Client: The target is the probable chemoreceptor glutamine deamidase CheD, from bacteria.

Target sequence: MKKVVGVSDLKVSDSENDLIITHALGSCLGITAYDPVAKVGGLVHVMLPLSKADPEKAKLKPAMYVDTGFGVLLSAVYDLGAQKKNLEIIVAGGASMKKKVGEDYFKIGKRNFTTLRKLLWKNGFMIAHKQVGGNKSRTMALTIANGVVTINKKPLNGKPKMNGLSQTSNPSRQARV

Starting minibinder sequence: QNYKLDINYQPNDAAEEPVDKYRAGEITERQFRREIKKIFKELGLAGYFEEMIKDLLEELRNE

In silico complex, binder last:
Amino acid sequence: MKKVVGVSDLKVSDSENDLIITHALGSCLGITAYDPVAKVGGLVHVMLPLSKADPEKAKLKPAMYVDTGFGVLLSAVYDLGAQKKNLEIIVAGGASMKKKVGEDYFKIGKRNFTTLRKLLWKNGFMIAHKQVGGNKSRTMALTIANGVVTINKKPLNGKPKMNGLSQTSNPSRQARV
Amino acid sequence: QNYKLDINYQPNDAAEEPVDKYRAGEITERQFRREIKKIFKELGLAGYFEEMIKDLLEELRNE
Repeated sequence: MKKVVGVSDLKVSDSENDLIITHALGSCLGITAYDPVAKVGGLVHVMLPLSKADPEKAKLKPAMYVDTGFGVLLSAVYDLGAQKKNLEIIVAGGASMKKKVGEDYFKIGKRNFTTLRKLLWKNGFMIAHKQVGGNKSRTMALTIANGVVTINKKPLNGKPKMNGLSQTSNPSRQARV
Repeated sequence: QNYKLDINYQPNDAAEEPVDKYRAGEITERQFRREIKKIFKELGLAGYFEEMIKDLLEELRNE
């Protein structure tokens, strides 16, 4: 089943038939958490860096902010049986959508990603894969059956097979910023 | 509406005119801060105003 995540929203699933998708990741972040052992995953679409900006809004819509949005994503996948030691975190978004160079005055995209990096590091998480920054919006999708994440239909964490043969590499830390 | 941020990230678009006026010396820093604060309030970003305006003013001063 296709589950669409809007802005300031999240979806989680333990159903192998589910695809979780979010569109229009401009300066926002899409964040997936996936446990390949439990086959549990989720996706949150966060818009703003920190809940301290509007604590009352964060109570009503925790997925609006990076800090509270990641927290509720974790809580939701843990409730479905995911375990922290198995979680793979994948991130997309954080773009600058300005037409002219130098007109990204508030750098919301950069602030969103910087905030997430600090939060993940402080809490003992690594980013498995990322596609952040740039100047184009993105669509992010998570397939629950196998944990494959696509960005604009292109797999971020999968490799194509070659006539029944596969070659895997260990790409940890490949996209450090 | 105030809590709705759309796909296109509206604070930069709304800030174009105040930024242009400030660069041209047509408004004071106090007037500029007021205009940006109004934009942030309308877009539901009031809590970010002080941090972001500080960074923006520093960046514009170094142009």

Consultant: All structures and binding effects here are computed predictions, untested by experiment.

Client: Binder A15, in helix 1, rests against target F106. Does A15M help or hurt?

Consultant: It hurts predicted binding, and no reliable pose emerges. Methionine may be too long for the space beside that ring.

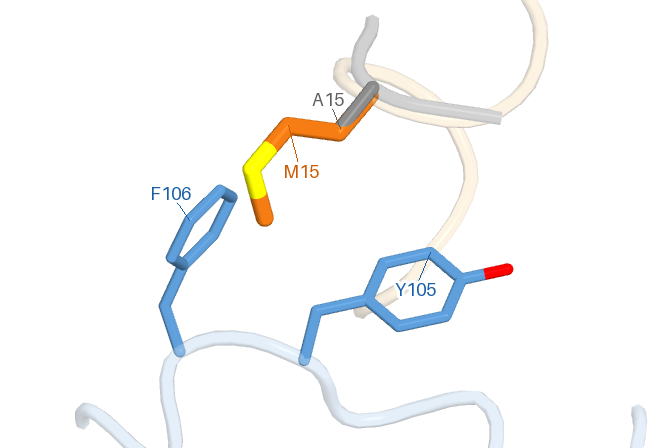
A15M overlaid on the earlier pose near target Y105 and F106, with the old side chain gray, the new one orange and target residues blue. The close-ups each come from a single predicted structure, whose polar contacts are dashed; the text counts only contacts that most of the models share.

Client: Binder M52, in helix 3, touches target F106, I108 and R111. Is binding preserved with M52W?

Consultant: No, predicted binding is reduced. The complex becomes uncertain, perhaps because rigid tryptophan cannot fit where flexible methionine does.

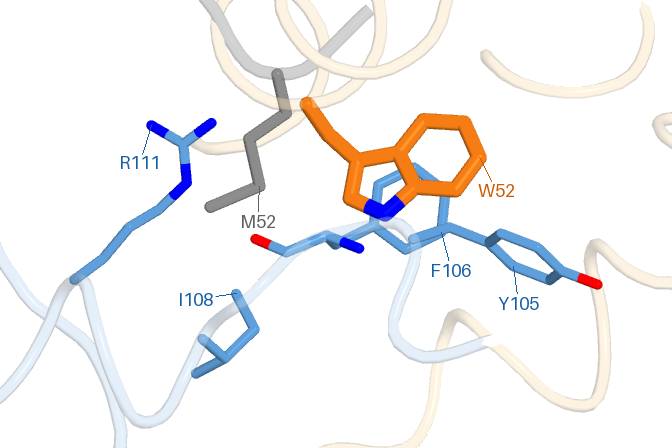
M52W overlaid on the earlier pose, near target F106, I108 and R111.

Client: Binder N12, in helix 1, hydrogen-bonds to target D104 and the Y105 and F106 backbone. Binder Y48, in helix 3, touches target L48, P49, L50 and A53. Is N12D with Y48E a gain-of-binding variant?

Consultant: Yes, it gains predicted binding and becomes the working design. Binder D12 keeps the backbone bonds, E48 touches target L48 and A53, and binder G44's backbone bonds to target K57. These contacts don't readily explain the gain, especially with D12 near the like-charged D104.

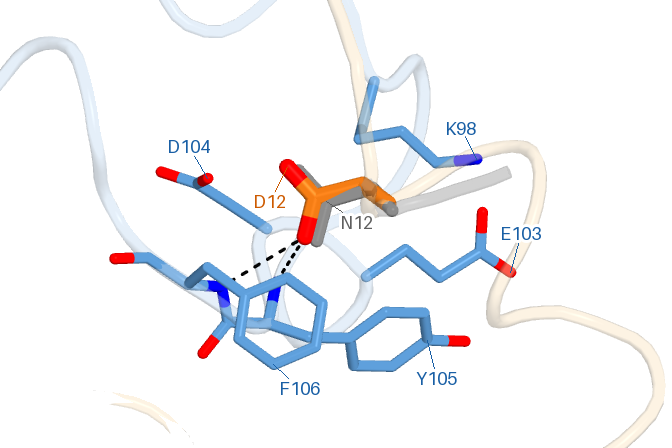
N12D beside target D104, Y105 and F106.

Client: Binder P11, in helix 1, now touches target F106 and I108. How does P11L rate?

Consultant: It helps greatly in the prediction and is carried forward. Leucine lies against F106 and the pose shifts: binder D6 gains hydrogen bonds to target S27, while salt bridges to target K98 disappear. Replacing proline may let the helix settle more favorably.

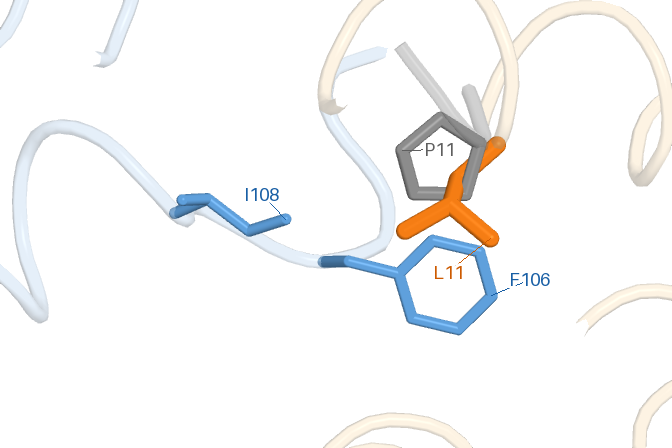
P11L beside target F106 and I108.

Client: Binder F40, in helix 2, touches target F106, and binder L56, in helix 3, touches target Y105 and F106. Does F40M with L56M help or hurt?

Consultant: It hurts predicted binding badly. Both methionines keep those partners, though binder E48 loses a hydrogen bond to target Y65. Flexible chains may hold the rings less snugly.

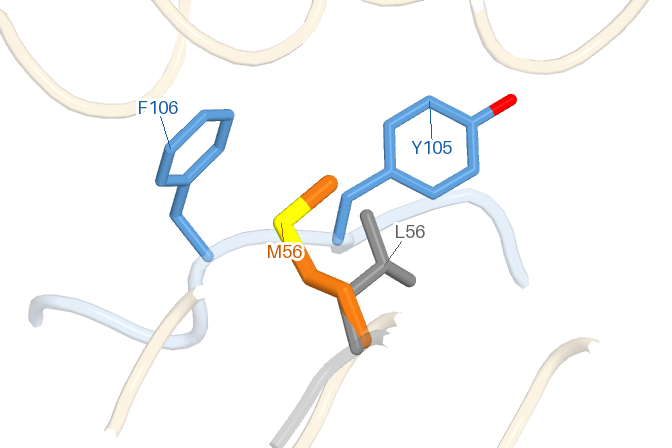
L56M, from the paired replacement, beside target Y105 and F106.

Client: Binder D12 bonds to the backbone of target Y105 and F106, and binder E48 to target Y65. Is binding preserved with D12E and E48K?

Consultant: No, it is predicted to fall sharply, with no dependable pose. The extra length or the charge reversal could be responsible.

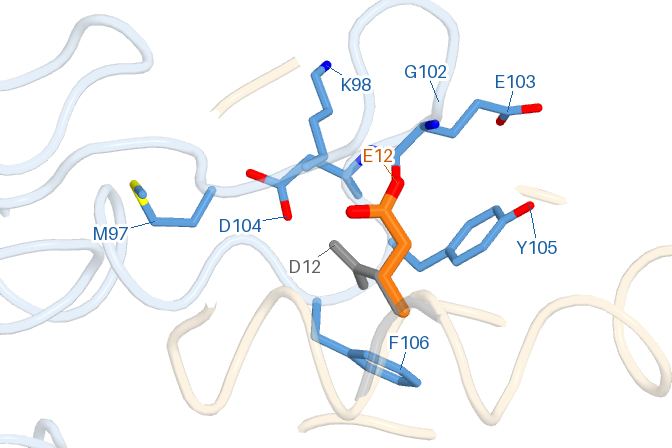
D12E overlaid on the earlier pose, near target D104, Y105 and F106.

Client: Binder V19, in helix 1, meets target Y105. Does V19F gain binding?

Consultant: No, it loses predicted binding. Phenylalanine still meets Y105, but binder N8 and D12 each lose a bond to the target backbone, suggesting that its bulk displaces the helix.

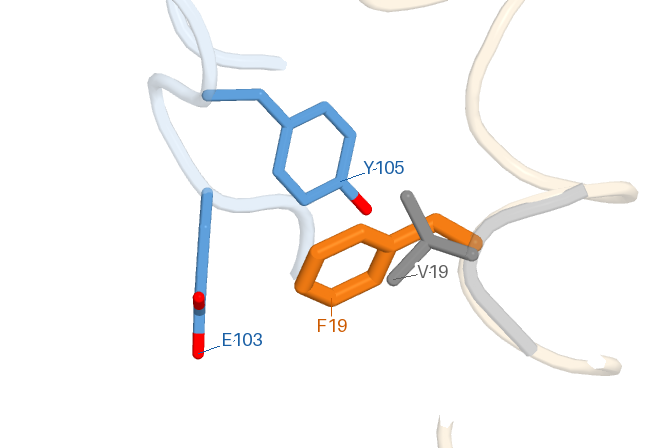
V19F beside target E103 and Y105.

Client: Binder Y3, in the opening loop, grazes target M97. Rate Y3F: helps, hurts or neutral?

Consultant: Neutral in the prediction, so Y3 stays. Phenylalanine settles against M97, and the hydroxyl seems dispensable.

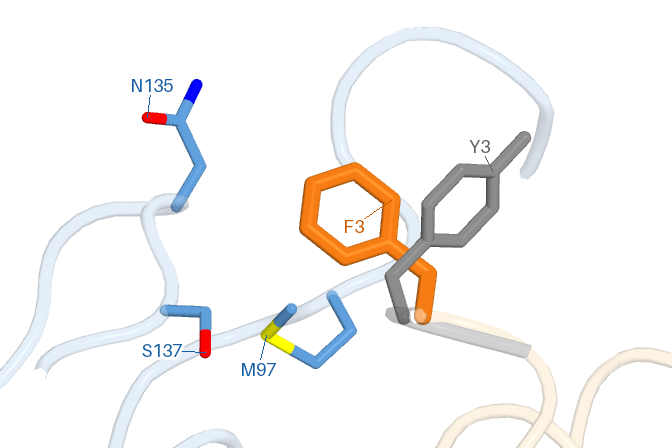
Y3F near target M97, N135 and S137.

Client: In binder helix 1, I7 touches target M47 and L11 touches target F106. Does I7V with L11F help or hurt?

Consultant: It hurts modelled binding severely. Both keep their partners and also reach target I108, while binder E48 loses its bond to target Y65. The contacts don't explain so large a drop.

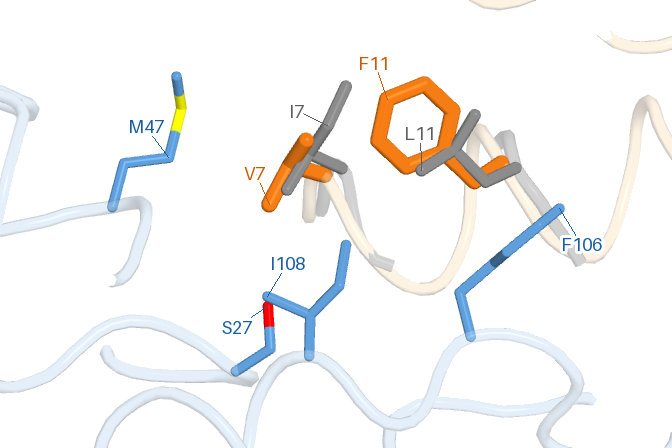
I7V and L11F near target M47, F106 and I108.

Client: In the same helix, Y9 lies along target M97, K98 and K99, and binder E16 forms a salt bridge with K99. Is binding preserved with Y9R and E16Y?

Consultant: Yes, predicted binding is essentially preserved, and the working design stays. Binder R9 bonds to the M97 backbone, while Y16 loses the bridge and only brushes target Y105. Gain and loss may cancel.

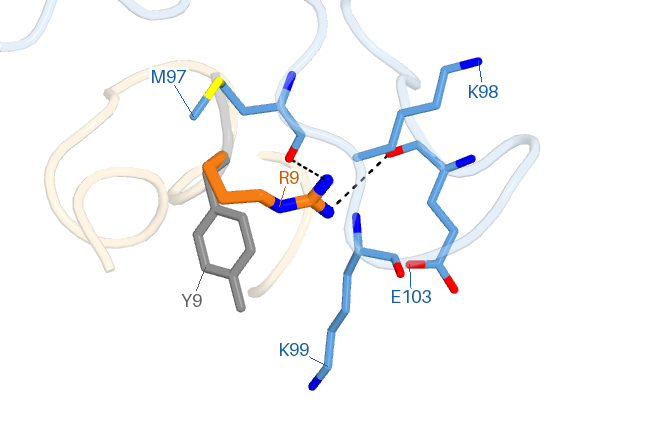
Y9R beside target M97, K98 and K99.

Client: Binder D6, in the opening loop, hydrogen-bonds to target S27, while binder Y3 grazes target M97 and binder F40 meets target F106. Do Y3I, D6Q and F40S together gain binding?

Consultant: No, the predicted loss is large, and the binder has no convincing placement. Disrupted S27 bonds or lost aromatic packing are plausible causes, inseparable here.

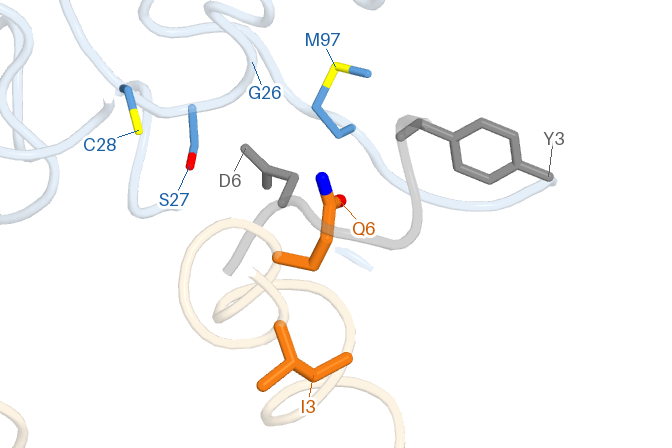
D6Q and Y3I near target S27 and M97.

Client: Binder L56 sits against target Y105 and F106. How does L56M rate alone?

Consultant: It hurts predicted binding, despite keeping both contacts. Branched leucine probably fits better. The steeper fall when F40M accompanies it suggests that replacement has its own cost.

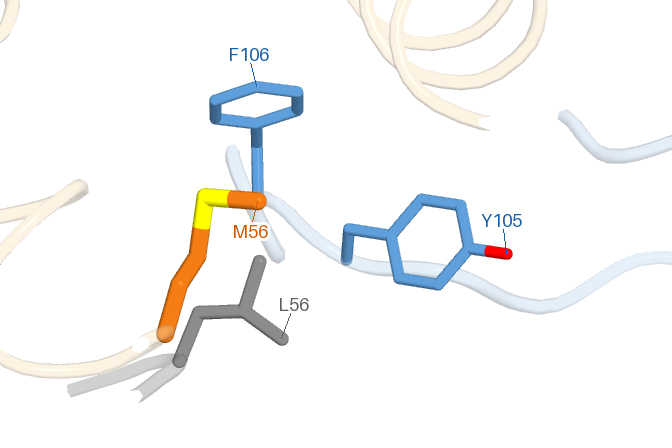
L56M beside target Y105 and F106.

Client: Binder D6 bonds to target S27's side chain and backbone, and binder Y9 lines target M97 through K99. Does D6L with Y9H help or hurt?

Consultant: It hurts greatly in the prediction. Leucine makes no lasting contact, histidine only skims M97, and binder N8 and D12 lose hydrogen bonds too. A polar anchor seems to come loose.

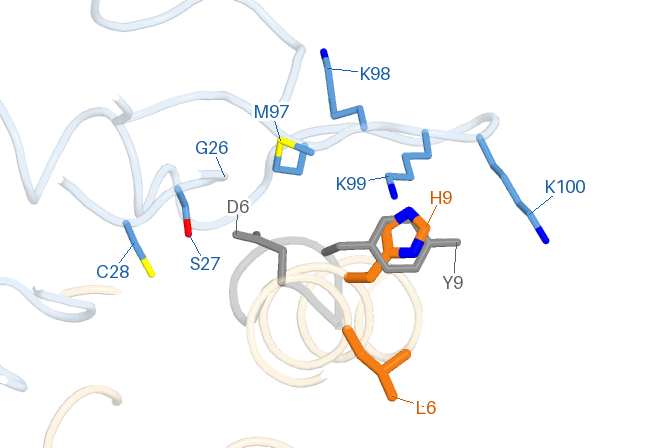
D6L and Y9H near target S27, M97 and K99.

Client: Binder I7 touches target M47, and binder L56 touches target Y105 and F106. Is binding preserved with I7A and L56Y?

Consultant: No, computed binding is reduced. Alanine hardly reaches M47, tyrosine keeps both partners, and binder R23 loses a salt bridge to target E103. One may be too small, or the other too large.

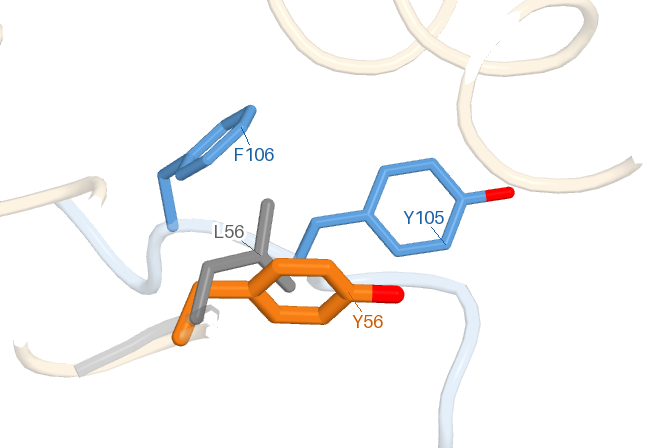
L56Y beside target Y105 and F106.

Client: Binder N8, in helix 1, bonds to target D104 and the I108 backbone. Binder D12 sits by D104, and binder L45, in helix 3, grazes target L48. Do N8S, D12N and L45A make a gain-of-binding variant?

Consultant: Yes, predicted binding improves, and this becomes the working design. Binder S8, N12 and the Y9 backbone all bond to target M97's backbone, N12 also bonds to D104, and A45 has no stable contact. The new bonds and relief of charge repulsion probably contribute, though no replacement is isolated.

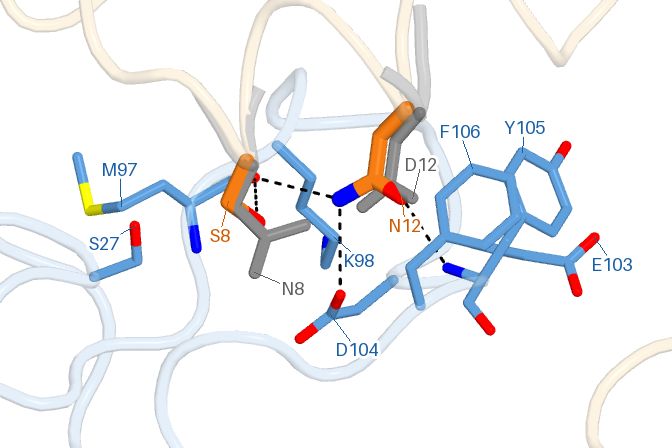
D12N and N8S near target M97, D104 and Y105.

Client: Binder I7 touches target M47, and binder S8 bonds to target M97's backbone. How does I7F with S8H rate?

Consultant: It hurts predicted binding. Both larger residues touch more of the target, but histidine trades the M97 bond for bonds to target D104 and I108, and binder D6 loses packing against target G26 and S27. Crowding is a possible cause.

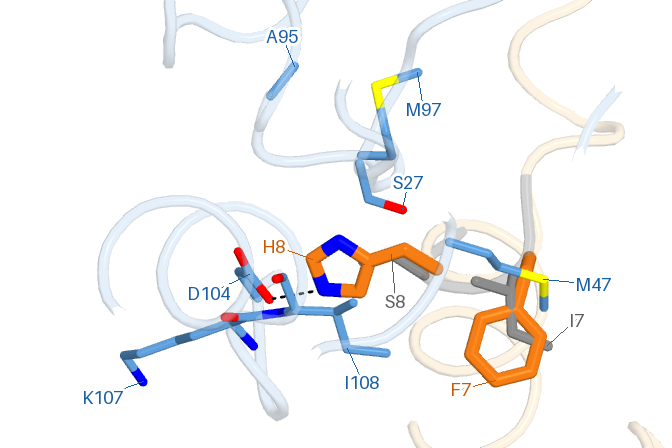
S8H and I7F near target M47, M97 and I108.

Client: Binder D6 touches target G26 and M97 and bonds to target S27. Does D6Y help or hurt?

Consultant: It hurts modelled binding. Tyrosine reaches target A24 and bonds to target S137, which apparently cannot make up for the lost S27 bonds.

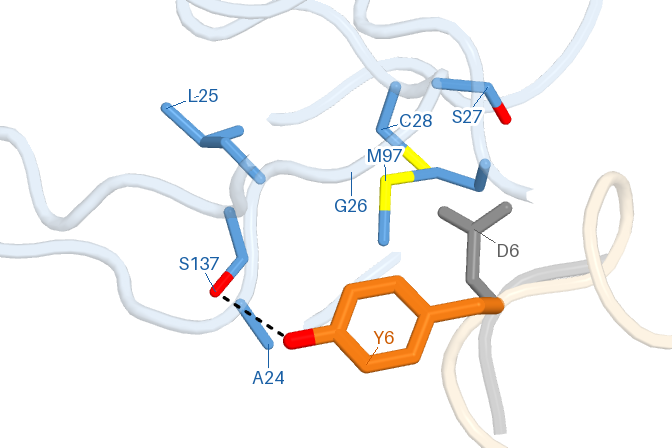
D6Y near target A24, S27 and S137.

Client: Which design is best overall?

Consultant: The one carrying N8S, P11L, L45A and Y48E, with N12 restored. It is predicted to bind far better than the start, with a confidently modelled interface.

Final sequence: QNYKLDISYQLNDAAEEPVDKYRAGEITERQFRREIKKIFKELGAAGEFEEMIKDLLEELRNE

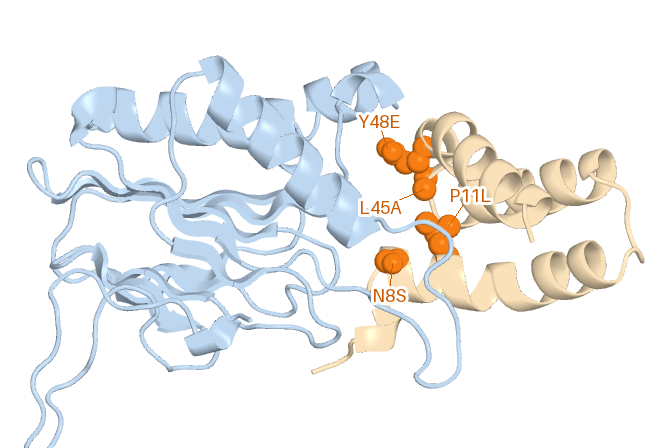
The final complex, with the target pale blue, the binder pale orange and side chains that differ from the start as orange spheres.

Client: What does this target want from a binder?

Consultant: The predictions favor a close hydrophobic fit around target Y105, F106 and I108, supplied by binder L11, A15, V19, I36, F40, M52 and L56. Leucine at 11 is the clearest single gain. They also favor short polar side chains: binder D6 for target S27, and binder S8 and N12 for the target's M97 backbone, with N12 also reaching D104. Charged binder residues pair with target K99, E103, K107 and R111, though their individual worth is unresolved.

Binder positions 3, 9 and 16 tolerate some change. The predictions argue against extra bulk at 15, 19 and 52, methionine at 56, and giving up the S27 bonds. Touching more of the target does not by itself improve predicted binding.